Side-chain swaps in a minibinder for a Lactobacillus delbrueckii PAS domain-containing protein

Target sequence: MDTKEAIYVNKGLLELFGCELSSEFYDYYGQSLLNLISPGDQARVKEEFTDFVESAVDEERFRGDCQILTADARTLRVFCDMKYSVNQRYGALVYISFVLN

Starting binder, 89 residues: SEEEKRKEAKKIIEELAKKYPKFAKVDGNNSKDYIPLIALSEKAKGLKFNEKDKLVMTVGFLEMVYGEVPKEIEEKLKKLGLPFEYGYN

The predicted pose of the binder on its target:
């Protein structure tokens, strides 16, 4: 998570995290994407994400759950569905969707 | 030209969001969708993200969420020389 940057966020992601503008999202979370995750889940989610990224092959999927911490201080439980994708233009990408529990 | 391709990609995104409700849900700018989506890359630094990149990412999410991409969308990416590899129908 710490070595990756958000190349794309959509409006649904901004609304989930309590941001109106993408600039607000990047100001709050851009220094470390681990900050998306509630403190109590950060160590576990970091390990799970690192394990997935280090072992994934193109098109591999992973589904996990965690609590996120929004910019307006809400704690929400979500499912994260991930897909690893290798692309000549972008290199290794992790596509992530969030679903409220 | 690069500028023409960017304008064409923006037009395509708007058209597809109107024609395909599932596309609109992953695009997030043209509907009341609530599918929160983020893409992470180590190569984000120095990449100037534009409408072509948005089109590619949106189609990638369409495949991830729904498992298929309509042929019309695939052909539009081909015409622009954009990557469109995805899973299967």
């Amino acid at each position: 998570m710490d070595t990756k940057e958000a190349i794309y966020v959509n409006k649904g992601l901004l609304e989930l995290f309590g941001c109106e503008l993408s600039s607000e999202f990047y100001d709050y979370y851009g220094q470390s994407l681990l900050n998306l995750i509630s403190p109590g889940d950060q160590a576990r989610v970091k390990e799970e994400f690192t394990d997935f990224v280090e072992s994934a092959v193109d098109e591999e999927r992973f589904r996990g759950d965690c609590q996120i911490l929004t910019a307006d201080a809400r704690t929400l439980r979500v499912f994260c569905d991930m897909k690893y994708s290798v692309n000549q233009r972008y290199g290794a990408l992790v596509y992530i969707s969030f679903v409220l529990n | 030209s690069e500028e023409e391709k960017r304008k064409e990609a923006k037009k395509i995104i708007e058209e597809l969001a109107k024609k395909y409700p599932k596309f609109a849900k992953v695009d997030g700018n043209n509907s009341k969708d609530y599918i929160p989506l983020i893409a992470l890359s180590e190569k984000a630094k120095g990449l100037k993200f534009n409408e072509k990149d948005k089109l590619v990412m949106t189609v990638g999410f369409l495949e991830m969420v729904y498992g298929e991409v309509p042929k019309e969308i695939e052909e539009k990416l081909k015409k622009l020389g954009l990557p469109f590899e995805y899973g299967y129908n």

The site combines target strands with a neighboring helix. The binder's first strand, L37 to E42, forms backbone hydrogen bonds with target E5 to N10 on one side and V94 and I96 on the other. Its third helix lies across target Y8, Y90 and Y95. Every structure and outcome here is a prediction, not a lab measurement. Each step makes one swap in the template, the best design up to that point.

F49→Y in the binder, compared with the starting template, produces looser predicted binding. The phenylalanine sits in a loop and rests against target I7 and Y8, while tyrosine keeps only I7. The added hydroxyl probably fits poorly in this largely nonpolar contact. F49 stays.

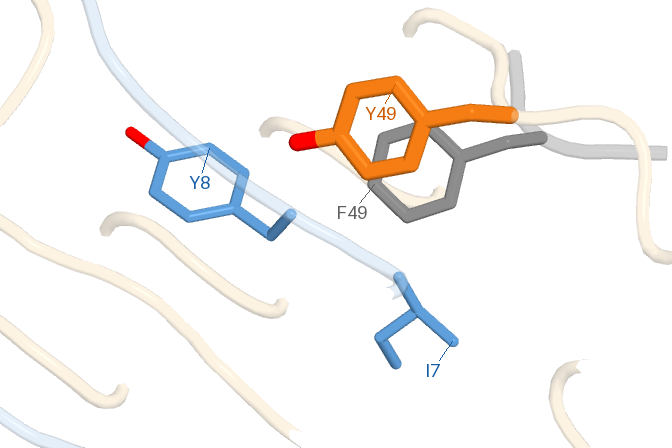
Binder F49→Y beside target I7 and Y8, with the old side chain gray, the new one orange and target residues blue. Each close-up shows one of several predicted models, with close polar atoms joined by dashes; the discussion ignores those that don't recur across predictions.

The short version for T58→S: likely no change in predicted binding. Either residue, in the binder's third helix, only grazes target Y8, so the methyl group that serine lacks appears to contribute little. The template keeps T58.

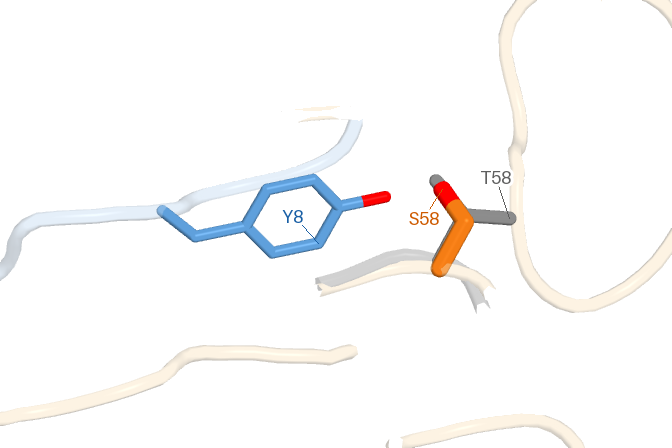
Binder T58→S near target Y8.

With Y34→K, the modelled complex seems more tightly bound. The tyrosine in this binder loop hardly reaches target E15. Lysine lies along K11, G12 and E15 of the target helix and forms a salt bridge with E15. A flexible chain ending in a positive charge plausibly suits this acidic spot better than a ring does. K34 joins the template.

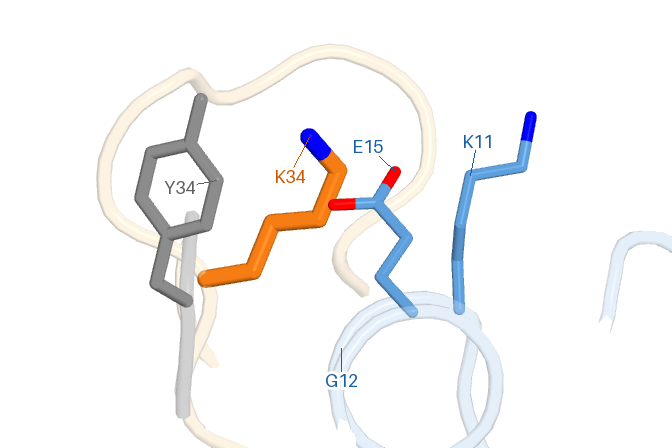
Binder Y34→K with target K11, G12 and E15.

G60→S on this target is a probable improvement. Glycine in the binder's third helix only skims target K83 and Y95, whereas serine packs against Y95. Binder L40 loses its contact with target K4, but the net effect is favorable. Serine may fill a small gap and also steady the helix. S60 is carried forward alongside K34.

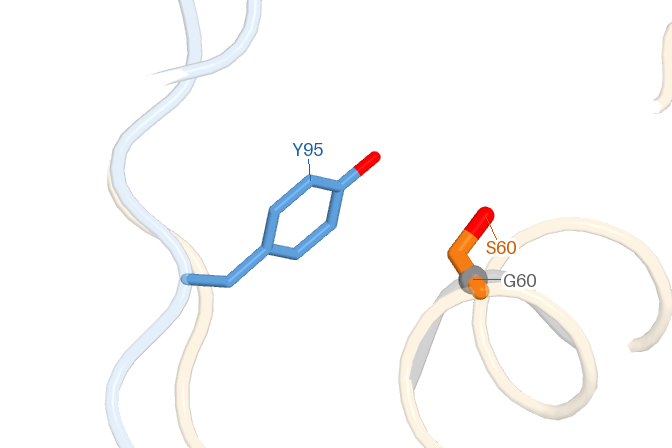
Binder G60→S next to target Y95.

D53→G, set against the updated template, produces much looser predicted binding. The aspartate, also in the third helix, forms a salt bridge with target R89 and both hydrogen-bonds to and packs against Y90. Glycine can supply none of these side-chain interactions and may loosen the helix too. The variant cannot be placed on the target with confidence, and D53 stays.

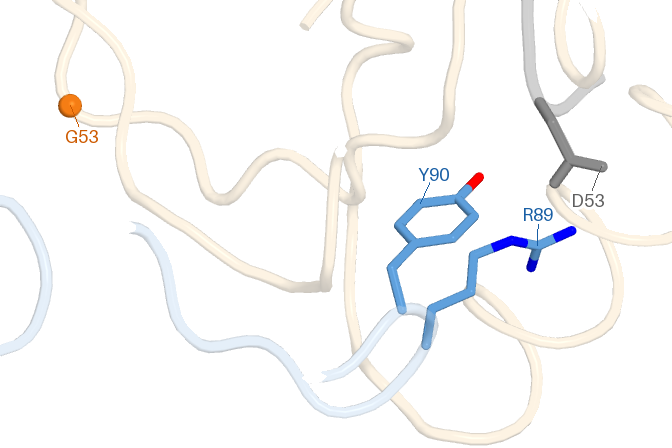
Binder D53→G with target R89 and Y90, the variant laid onto the template's pose.

The short version for V26→T: binding is expected to be much worse. Valine, in the binder's second helix, hydrogen-bonds through its backbone to target N10, while threonine merely brushes K11. Binder K34 stops packing on target G12 and E15, and binder K43 loses a hydrogen bond to target D2, though S41, E42 and M64 gain contacts. Threonine has nearly valine's shape, so its polarity may be disturbing the packing that positions this backbone. V26 is kept.

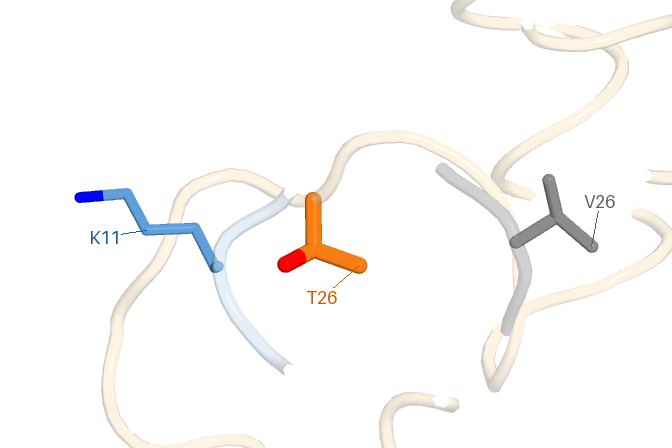
Binder V26→T near target K11, with the old binder laid onto the new pose.

With I38→F, the predicted complex seems more loosely bound. Isoleucine on the binder strand nests among target A6, V9, L13, F25, I96 and F98. Phenylalanine keeps the backbone bond to I96 and trades A6 for L33 and L36. However, binder L40 shifts from target L33 toward K4 and Y29, the V26 bond to target N10 breaks, and K34 no longer packs on target E15. The ring seems to fit only by displacing its neighbors, so I38 remains.

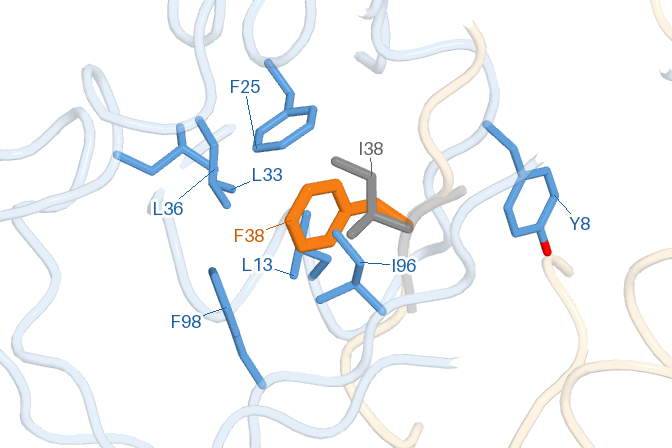
Binder I38→F among target residues including L13, F25, L33, L36, I96 and F98.

K45→R on this target is a probable wash. In the current template, this loop lysine makes only glancing contact with target G91. Arginine adds a hydrogen bond to the backbone of target Y90, but such a bond may gain little over one to water. The template retains K45.

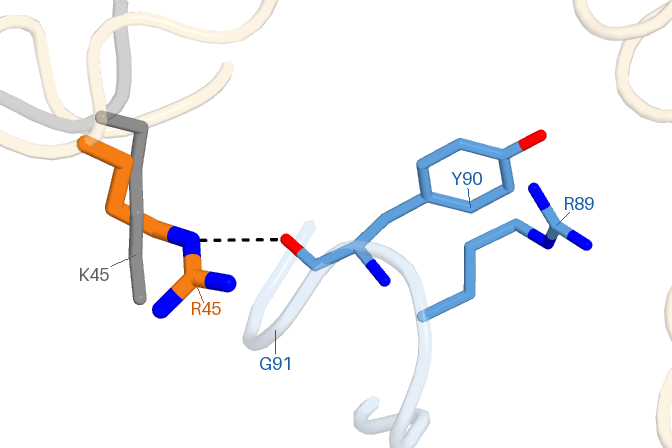
Binder K45→R beside target R89, Y90 and G91.

V56→L, relative to the template, produces far looser computed binding. Valine in the binder's third helix sits against target Y90, whereas leucine finds no lasting contact with the target. The V26 bond to target N10 also disappears, while binder M64 picks up target I96. The longer side chain may not fit beside Y90, forcing the binder to shift. V56 stays.

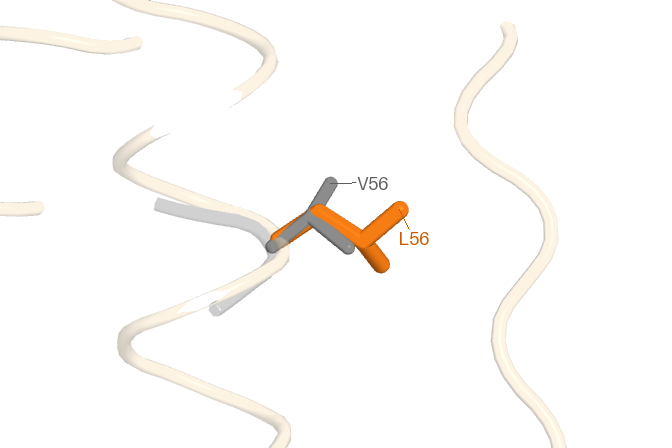
Binder V56→L, with the old binder laid onto the new pose and no target residue close enough to draw.

The short version for P36→V: far worse predicted binding. Proline, just ahead of the binder strand, nestles against target G12, L13, L16 and F98 and makes a backbone hydrogen bond with F98. Valine leaves no reliable placement for the binder. Since both are small and nonpolar, the difference may lie in how the proline ring constrains the loop. P36 is retained.

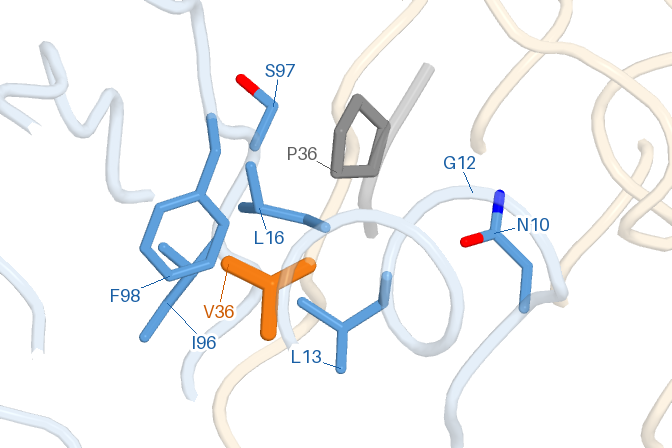
Binder P36→V near target G12, L13, L16 and F98, the variant laid onto the template's pose.

With S60→D, the modelled complex seems less tightly bound. Aspartate keeps serine's packing against target Y95 and even adds a hydrogen bond to it, so the contacts alone do not explain the loss. Partly burying a charge may cost more than the bond returns. The template keeps S60.

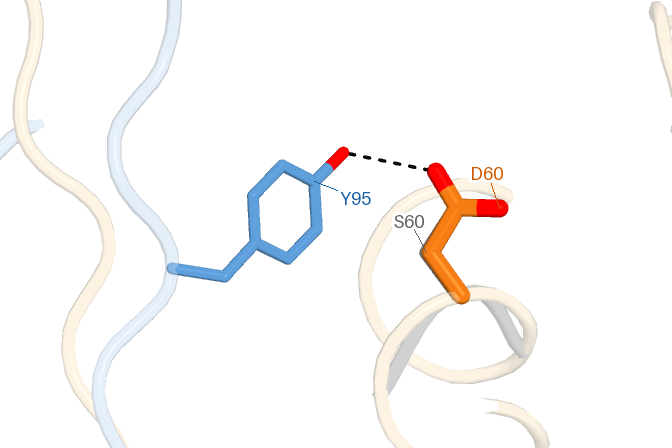
Binder S60→D against target Y95.

L47→Y on this target is a probable impairment. Both side chains reach from a binder loop to pack on target Y90, and the only other change is a new backbone hydrogen bond from binder M64 to target R61. Nothing in these contacts accounts for the decline. L47 stays.

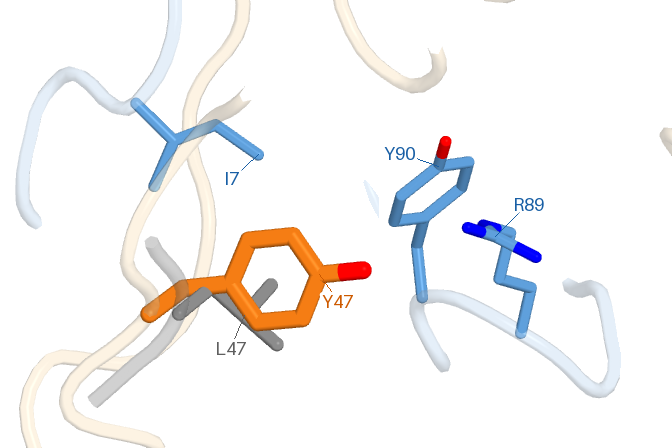
Binder L47→Y with target I7, R89 and Y90.

G28→Y, compared with the template, produces much looser predicted binding. The loop glycine just brushes target K11, and tyrosine makes equally faint contact with Y8. The larger changes lie elsewhere: binder V26, F49 and V56 lose their contacts with target N10, Y8 and Y90, respectively, while M64 and P83 gain new ones. The loop probably needs glycine's small size or backbone freedom, and G28 is kept.

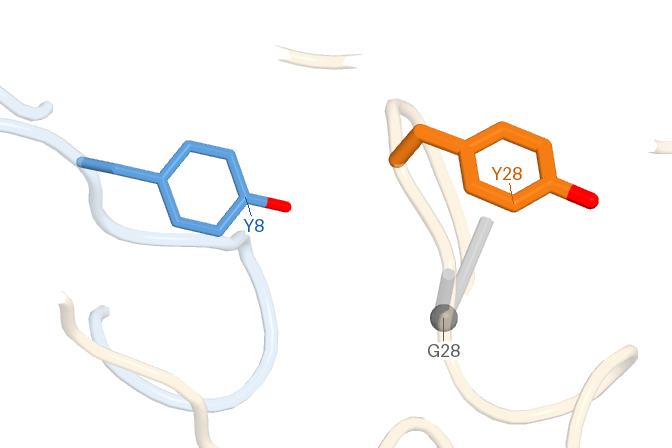
Binder G28→Y near target Y8, with the old binder laid onto the new pose.

The short version for E42→Y: binding is predicted to be much weaker. Glutamate, at the end of the binder strand, hydrogen-bonds to target T3 and forms a salt bridge with K4. Tyrosine gives up both, packing on target K4, F49 and V53 and bonding through its backbone to A92. Binder K43 loses its hydrogen bonds to target D2 and T3, and K34 its packing on target E15. The new packing apparently cannot replace this polar network, so E42 remains.

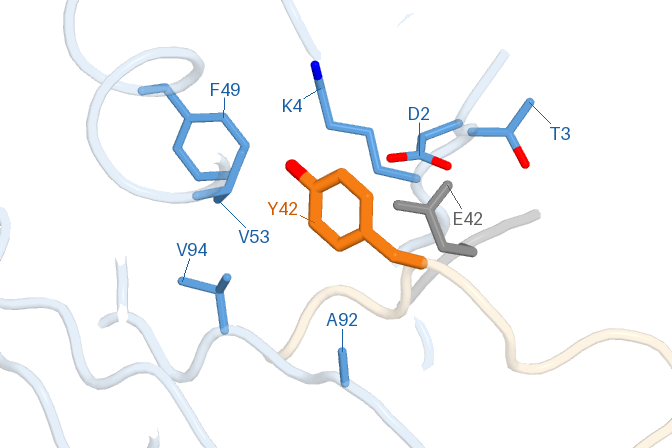
Binder E42→Y with target residues including T3, K4, F49, V53 and A92.

With P36→Y, the predicted complex seems more loosely bound, though the drop is smaller than with valine. Tyrosine preserves proline's contacts with target G12, L13, L16 and F98, including the backbone bond. Nearby, however, binder K34 stops packing on target K11, G12 and E15. This again suggests that proline shapes the loop as well as covering the surface. P36 stays.

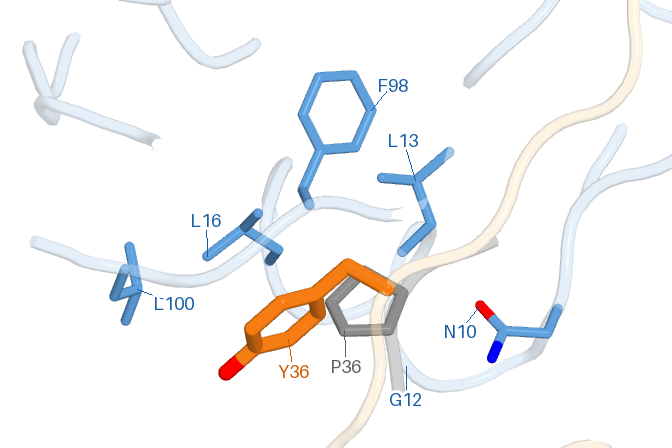
Binder P36→Y beside target G12, L13, L16 and F98.

E85→A on this target is probably neutral. Neither residue in this binder loop holds a persistent contact with the target, which fits the lack of effect from removing the charge. E85 is left in place.

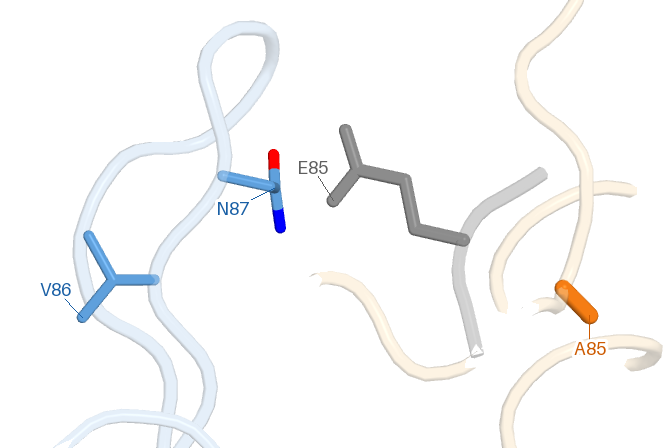
Binder E85→A with target V86 and N87.

The best design overall is the starting binder with Y34→K/G60→S. It is predicted to bind far better than the start, and its interface is modelled with confidence.

Final binder sequence: SEEEKRKEAKKIIEELAKKYPKFAKVDGNNSKDKIPLIALSEKAKGLKFNEKDKLVMTVSFLEMVYGEVPKEIEEKLKKLGLPFEYGYN

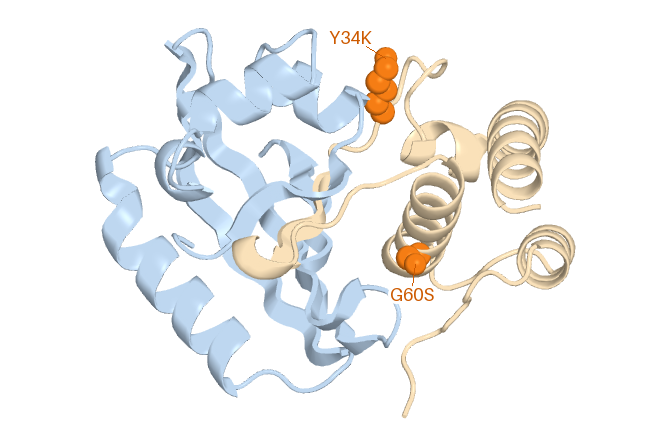
The whole final complex, with the target pale blue, the binder pale orange and the side chains of binder K34 and S60 as orange spheres.

Against this target, the predictions favor a binder strand that pairs with the target backbone on both sides, with aliphatic I38 and L40 facing the nonpolar surface around target A6 and I96. Ahead of that strand, they favor proline at binder position 36 and a positive side chain at 34 for target E15. Binder V26 and G28 are best left alone, as the V26 backbone bond to target N10 is lost in several lower-ranked variants.

The predictions also favor acidic side chains at binder positions 42 and 53, facing target K4 and R89. The target's tyrosines prefer closely fitted partners: binder F49 at Y8, L47 and V56 at Y90, and small, neutral S60 at Y95. Binder positions 45, 58 and 85 tolerate the one swap tried at each. The changes to avoid are added bulk at 28, 36, 38, 47 or 56, a hydroxyl at 26 or 49, a negative charge at 60, and loss of proline 36 or of either acidic anchor.